# Minibinder design against DivIVA from Mycolicibacterium gilvum

Target DivIVA sequence: MSDGAVTAEYLRNFVFDKPSFGKRGYNEKAVADFVALCARRLDGRGHLTAADVRNVRFNKPPLGRRGYDDAQVDQLLTEIATAIDKLDA

Starting binder sequence: EIDITLTKKDESVLEAIKDALKSGAKLIAFVLDDETYIVQFKGPPKDNILEGINISPETEEKEPIRIKIVELLNQ

Co-folded model of the target and the binder:
């Protein structure tokens, strides 16, 4: 699969990092479930739009817990939105 | 229709809603009671109720949702 392309398989195998010390990051399940919708769209199914991906906000994990690194998730979402734009073009 | 009530115990969800409203973003993904909600807002809350459309993470089915905010976004 293309190394420069974000695909459904890439998303299914993506491993998220924990955030930097002192940061809570994004709720793991919220991110995972949303990214699964993104993967569905990249498989040519579903109706999620690039705008949806660019507009999403996630809640934080419970106090005292560390979720997924927010900068990493934000970068992935940007790449996903670009990939969806290419499908819709 | 999905009806959710948020209280001060739901601090991380309330914070995400506040951030979305401040930034102009109209979509939030959050977990409440081990269920994921993906909500597209129709607009800002009125009378402490945020209205929107929930997108099922499993099926992508859309369903109206009302989120009652018992505390603090308006206080």
């Amino acid at each position: 699969m293309s190394d420069g392309a974000v695909t459904a398989e890439y998303l299914r195998n993506f491993v998220f990092d924990k955030p930097s010390f002192g940061k809570r990051g994004y709720n793991e399940k919220a991110v995972a479930d949303f990214v699964a919708l993104c993967a569905r769209r990249l498989d040519g199914r579903g109706h999620l739009t690039a705008a949806d991906v660019r507009n999403v906000r996630f809640n934080k994990p419970p106090l005292g817990r560390r979720g997924y690194d927010d900068a990493q998730v934000d970068q992935l979402l940007t790449e996903i939105a670009t990939a969806i734009d290419k499908l819709d073009a | 229709e999905i009806d959710i009530t948020l209280t001060k115990k739901d601090e991380s969800v309330l914070e995400a809603i506040k951030d979305a409203l401040k930034s102009g973003a109209k979509l939030i993904a959050f977990v409440l009671d081990d269920e994921t909600y993906i909500v597209q807002f129709k607009g800002p809350p009125k009378d402490n109720i945020l209205e929107g459309i929930n997108i099922s993470p499993e099926t992508e089915e859309k369903e109206p949702i009302r989120i009652k905010i018992v505390e603090l976004l308006n206080q």

All structures and binding effects described here were computed, and none was measured.

## Trial 1

The binder replacements Ala20Trp/Ser23Gln/Ile38Trp were predicted to destabilize the complex greatly relative to the starting design, the first baseline. Trp20 reached target Arg57 and Phe58, and Trp38 added target Leu48 and Asp52. However, position 23 lost its hydrogen bond to target Arg57, and binder Leu27 left target Phe34. The large rings may have disturbed the existing fit.

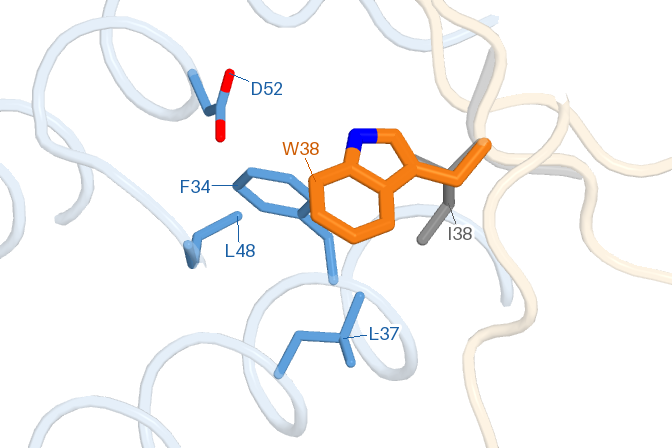
Ile38Trp beside target Phe34, Leu37, Leu48 and Asp52, with the old side chain gray, the new one orange and target residues blue. These views use one predicted model apiece and draw its polar contacts as dashes; some don't hold up in repeat predictions, and the text doesn't count them.

## Trial 2

With Ala16Lys/Pro57Ile/Glu60Ser, predicted affinity was far lower, and no reliable binding mode emerged. Binder Ala16 had rested on target Asn59, and Pro57 on target Asp33. Binder Glu60 had formed a salt bridge with target Arg40, which a short, neutral serine could not reproduce, though any of the replacements could have been responsible.

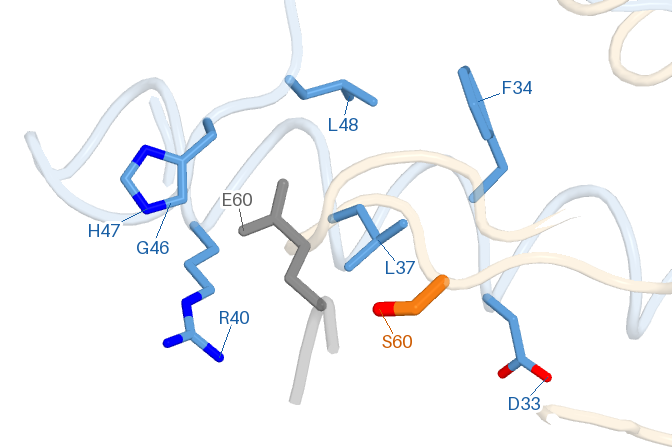
Glu60Ser overlaid on the baseline pose, near target Leu37, Arg40, Gly46 and His47.

## Trial 3

Ser12Trp/Phe30Ala/Ile55Phe was expected to be a weaker binder. In the first helix, binder Ser12 had hydrogen-bonded to target Asn59 and the Lys60 backbone. Tryptophan traded those bonds for packing against target Arg24, Lys60 and Leu63, perhaps a poor exchange at such a polar site. Binder Ala30 still touched target Asn59, while position 55 remained marginal.

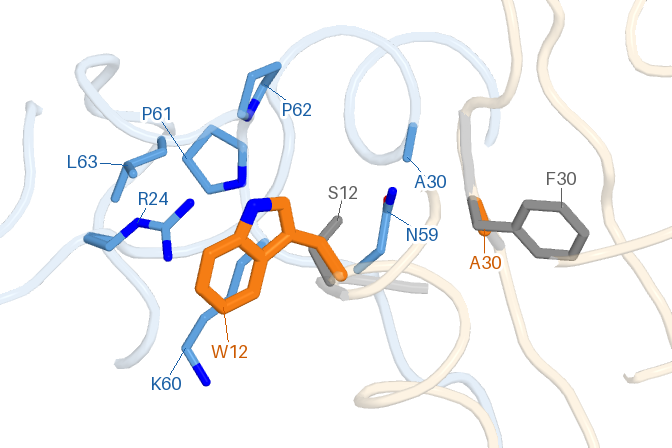
Ser12Trp and Phe30Ala near target Arg24, Asn59, Lys60 and Leu63.

## Trial 4

Ser12Asn/Ala20Phe/Val31Thr lowered predicted affinity. Binder Asn12 kept the bond to the target Lys60 backbone but lost the one to target Asn59, and Phe20 found no lasting contact. On the second strand, Thr31 hydrogen-bonded to target Asn27 and the Ala30 backbone where valine had packed, apparently without enough benefit to compensate.

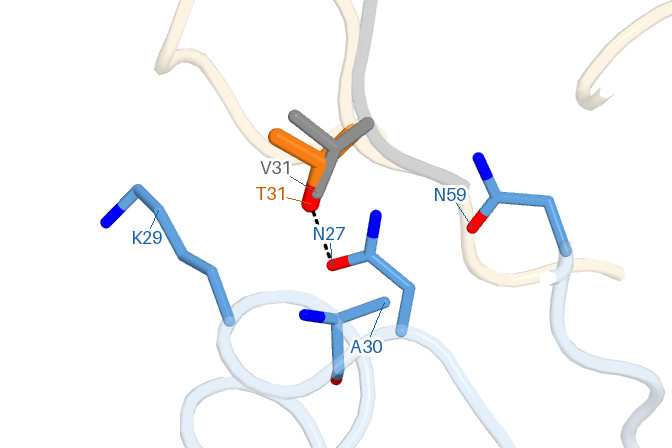
Val31Thr among target Asn27, Lys29, Ala30 and Asn59.

## Trial 5

Ala29Leu/Gln40Ala/Glu58Asn was predicted to destabilize the complex severely. Binder Leu29 retained its backbone bonds to target Arg57 and Asn59 and reached target Ala30 and Phe34. Meanwhile, binder Leu27 and Ile38 both lost target Phe34, and Ile38 also lost target Leu37. Leucine may have crowded out its neighbors, as positions 40 and 58 had little contact to lose.

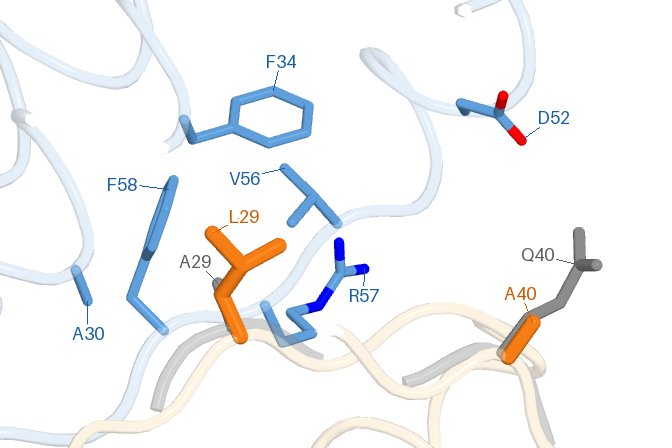
Ala29Leu and Gln40Ala with target Ala30, Phe34, Asp52 and Phe58.

## Trial 6

For Ser12Trp/Ser23Tyr/Thr36Arg, predicted affinity decreased sharply. Binder Arg36 turned a hydrogen bond with target Asp33 into a salt bridge. But Trp12 lay only against target Arg24, and Tyr23 merely grazed target Arg57. Losing the hydrogen bonds of both helix serines plausibly outweighed the new charge pair.

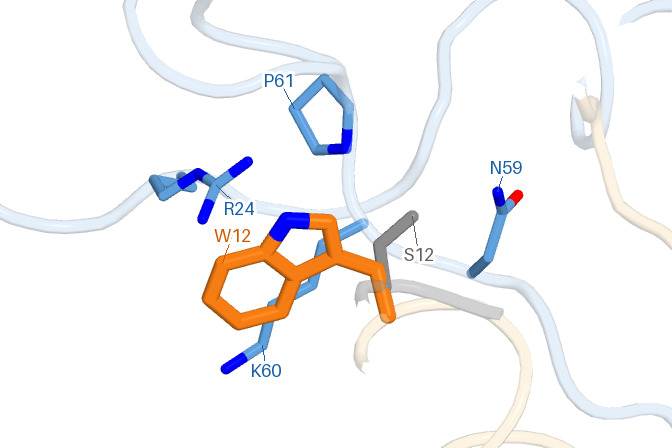
Ser12Trp near target Arg24, Asn59, Lys60 and Pro61.

## Trial 7

Glu15Asp/Phe30Thr/Val31Leu was expected to be a much weaker binder and could not be placed convincingly on the target. Binder Glu15 had paired with target Lys60, Phe30 had leaned on target Asn59, and Val31 had bonded to that asparagine through its backbone. Reshaping adjacent strand residues may have upset this arrangement.

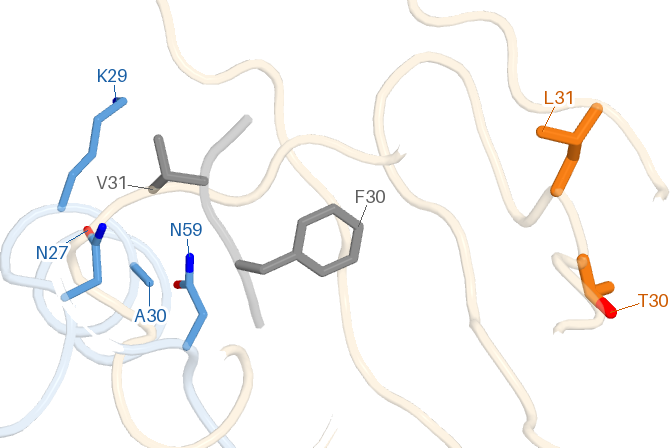
Val31Leu and Phe30Thr overlaid on the baseline pose, beside target Asn27, Lys29, Ala30 and Asn59.

## Trial 8

Ser12Thr/Ser23Thr/Leu27Met increased predicted affinity, and this design became the baseline. The threonines preserved the side-chain hydrogen bonds to target Asn59 and Arg57, although the bond to the target Lys60 backbone disappeared. Binder Met27 retained target Phe34, Asp52 and Val56 but lost target Asn55. Small hydroxyl-bearing residues and a flexible hydrophobic one seemed compatible here, but the contacts did not explain the gain.

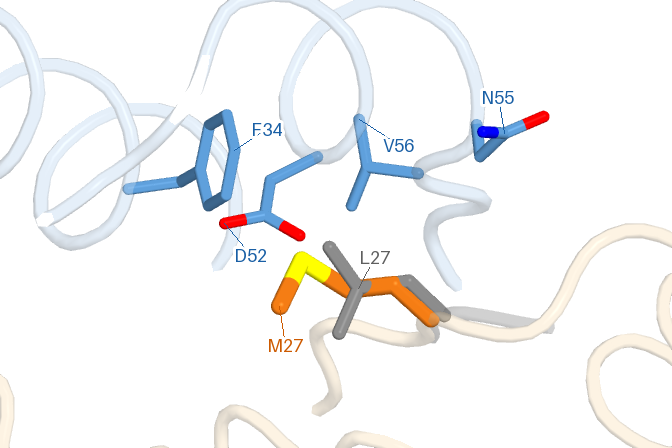
Leu27Met against target Phe34, Asp52, Asn55 and Val56.

## Trial 9

Thr23Ser/Ile28Val/Gln40His left predicted affinity about the same, so the baseline stayed. Binder Ser23 still hydrogen-bonded to target Arg57, suggesting that either hydroxyl would serve, and Val28 settled against that arginine. Binder His40 lost the hydrogen bond that glutamine made to target Asp52 in this baseline, with no evident net cost.

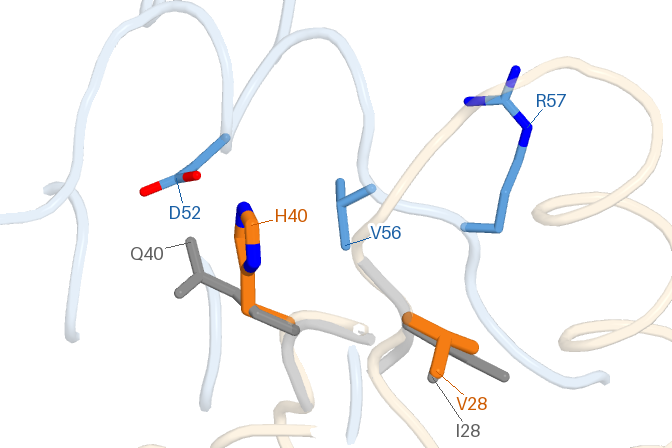
Ile28Val and Gln40His near target Asp52, Val56 and Arg57.

## Trial 10

Predicted affinity for Thr12Val/Ala25Tyr/Ile38Met was much lower. Valine matched threonine's shape at binder position 12 but lacked the hydroxyl that bonded to target Asn59. Binder Tyr25 spread over target Asn55, Val56 and Arg57, and Met38 added target Asp33. Despite new backbone bonds to target Asn55, binder Thr23 lost its bond to target Arg57. The helix's missing polar anchors may again have mattered.

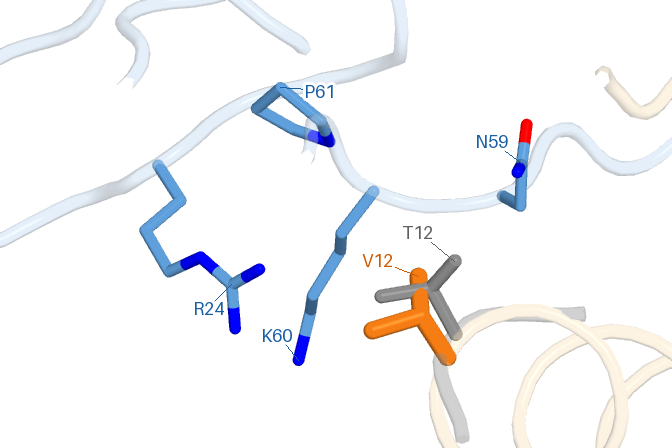
Thr12Val beside target Arg24, Asn59, Lys60 and Pro61.

## Trial 11

Gln40Arg/Pro45Ile/Lys62Glu was predicted to stabilize the complex, and all three replacements were carried into the baseline. Binder Arg40 converted the hydrogen bond with target Asp52 into a salt bridge. Binder Met27 also gained target Leu48, Ile55 gained target Leu37, and the Pro57 backbone bonded to the target's own Arg40. Binder Ile45 stayed off the interface and Glu62 only brushed target His47, making the charge pair the likeliest contributor, though it was never tested alone.

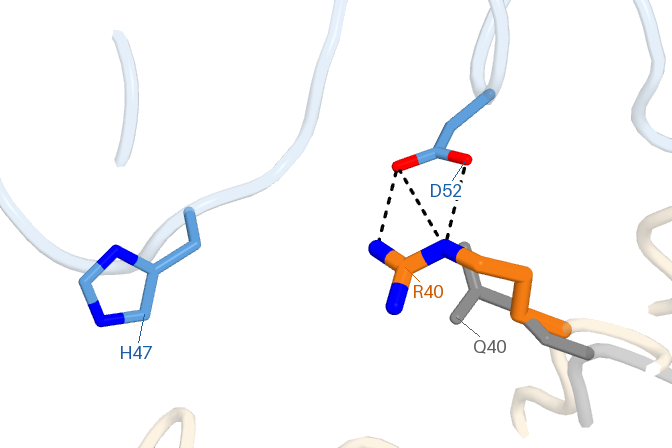
Gln40Arg with target His47 and Asp52.

## Trial 12

With Ile28Val/Asp34Gly/Glu58Lys, predicted affinity was essentially unchanged, and the baseline was kept. These binder positions sat at the fringe before and after, near target Val56 and Arg57, Lys29, and Arg40 respectively. That probably explained why even a charge reversal was tolerated.

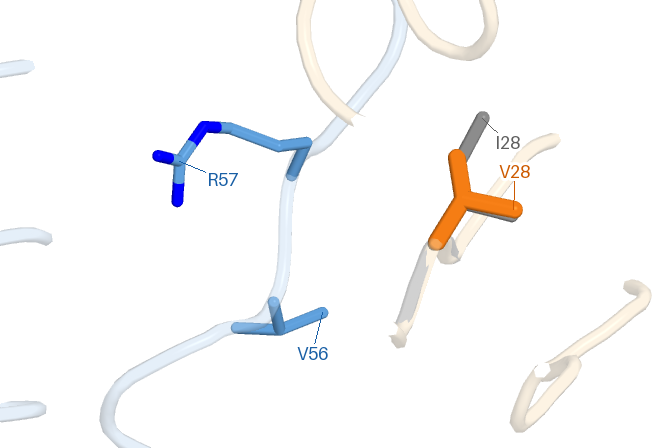
Ile28Val next to target Val56 and Arg57.

## Trial 13

Asp10Asn/Glu15Leu/Ile28Val was expected to bind about as well as the baseline and was not adopted. Binder position 10 stayed away from the target, and position 28 remained peripheral. Leu15 gave up the salt bridge to target Lys60, suggesting that this pair was dispensable.

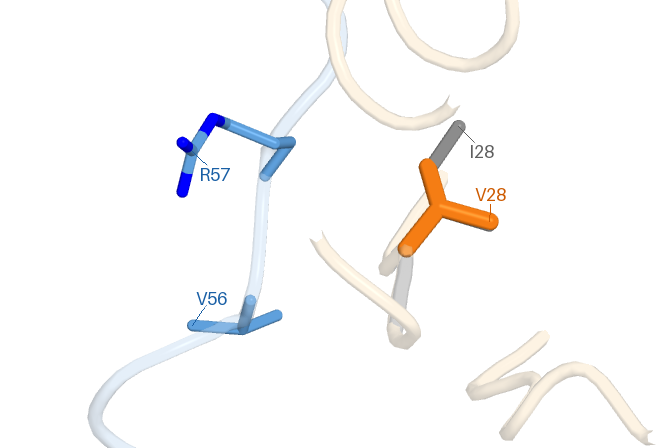
Ile28Val alongside target Val56 and Arg57.

## Trial 14

Ile28Val/Asp34Gly/Lys42Ala made no appreciable difference to predicted affinity, leaving the baseline in place. Binder loop position 42 had no stable target contact with either side chain, and the other two sites remained marginal. Elsewhere, binder Met27 lost target Leu48 and Ala29 lost target Phe34, while Ala20 gained target Arg57.

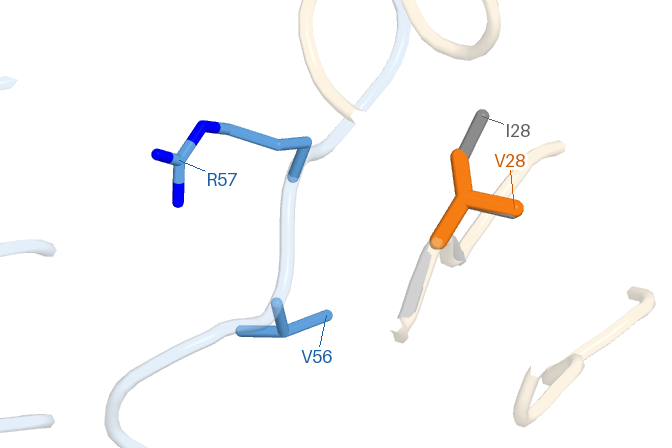
Ile28Val shown with target Val56 and Arg57.

## Trial 15

Thr12Gln/Phe30Ser/Glu60Tyr caused a large decrease in predicted affinity, with no dependable bound structure. Binder Thr12 and Phe30 had both contacted target Asn59, and Glu60 had formed salt bridges with target Arg40 and Arg45. Tyrosine lacked the negative charge to pair with those arginines, so both ends of the interface may have suffered.

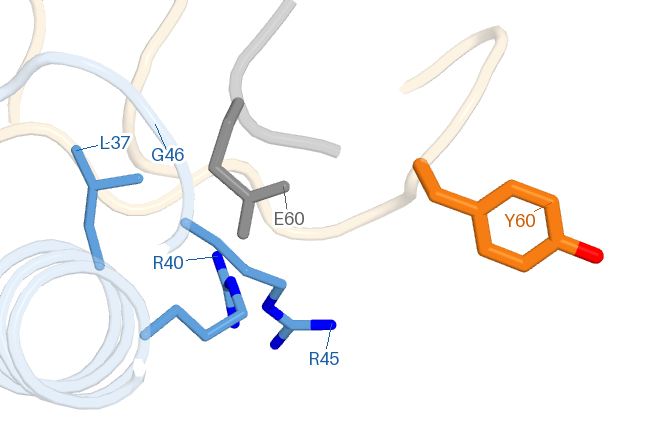
Glu60Tyr overlaid on the baseline pose, near target Leu37, Arg40, Arg45 and Gly46.

## Trial 16

Thr12Trp/Arg40His/Pro57Lys was predicted to destabilize the complex strongly. Binder Trp12 abandoned target Asn59 and Lys60 for target Arg24, and His40 reduced the salt bridge with target Asp52 to a hydrogen bond. Binder Lys57 brought a positive charge close to target Lys29, while binder Ala29 lost its backbone bond to target Asn59. Each could have contributed.

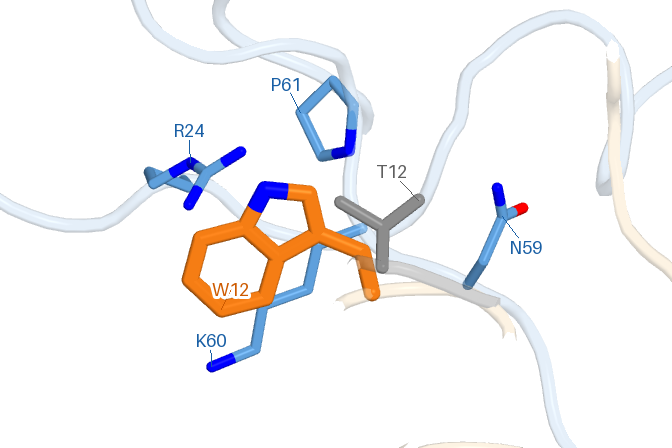
Thr12Trp near target Arg24, Asn59, Lys60 and Pro61.

## Trial 17

Asp19Trp/Ala20Tyr/Phe30Lys was expected to be a far weaker binder, and its position on the target was uncertain. The replacements removed binder Asp19's salt bridge with target Arg57, added bulk beside that arginine, and put a charge where binder Phe30 had met target Asn59. Their separate effects could not be resolved.

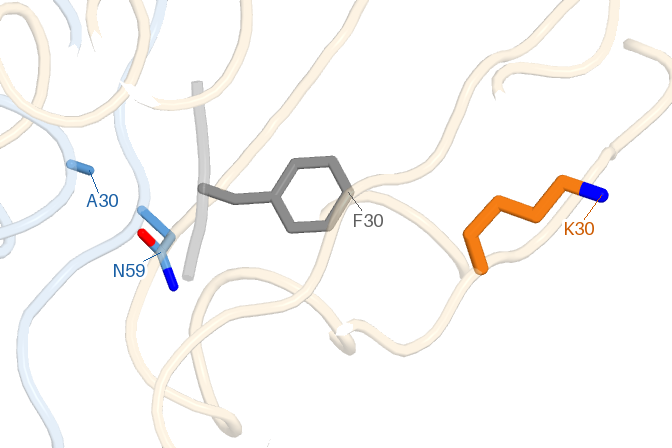
Phe30Lys overlaid on the baseline pose, beside target Ala30 and Asn59.

## Trial 18

For Ala20Gly/Thr36Ile/Pro57Tyr, predicted affinity was lower. Binder Tyr57 added packing and a hydrogen bond with target Arg40, but Ile36 could not keep threonine's bond to target Asp33. Binder Met27 lost target Phe34 and Leu48, and binder Ala29 lost its backbone bond to target Asn59. Glycine may also have loosened the binder's helix.

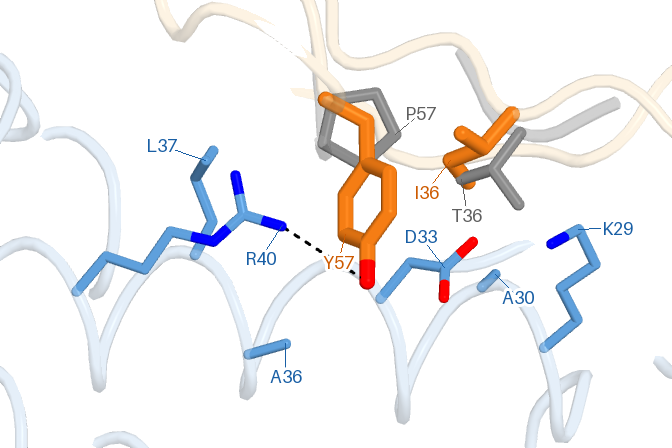
Pro57Tyr and Thr36Ile near target Ala30, Asp33, Leu37 and Arg40.

## The final design and what the target wants

The best design came from trial 11 and carried Ser12Thr/Ser23Thr/Leu27Met/Gln40Arg/Pro45Ile/Lys62Glu. Its predicted affinity was higher than the starting design's, and its interface was modelled with confidence.

Final binder sequence: EIDITLTKKDETVLEAIKDALKTGAKMIAFVLDDETYIVRFKGPIKDNILEGINISPETEEEEPIRIKIVELLNQ

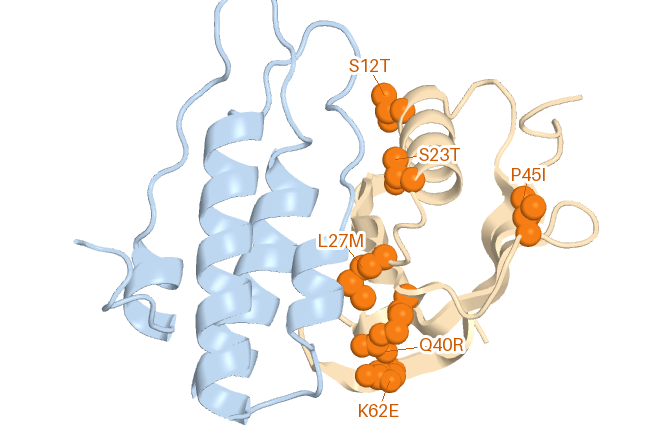
The whole final complex, with the target pale blue, the binder pale orange and side chains differing from the start as orange spheres.

The predictions favored a binder strand, through Met27, Ala29 and Val31, whose backbone paired with target Arg57 and Asn59. Binder Met27, a small Ala29 and Ile38 covered target Phe34, with Ile38 and Ile55 against target Leu37. Every variant replacing binder Phe30 had lower predicted affinity, although replacements always came in groups, so individual preferences remained inferences.

Around this center, the predictions favored small hydroxyl-bearing side chains at binder positions 12, 23 and 36, facing target Asn59, Arg57 and Asp33. They also favored complementary charges: binder Arg40 against target Asp52, Glu60 against target Arg40 and Arg45, and possibly Asp19 against target Arg57. Binder positions 10, 28, 34, 42 and 58 tolerated the replacements in the neutral trials, as did position 15 with leucine.

The predictions argued against large aromatics at binder positions 12, 20, 23, 25 and 38, extra bulk at 29, replacing Pro57, and removing the charge at 60. Additional contacts repeatedly failed to help when established hydrogen bonds or the packing around target Phe34 were lost.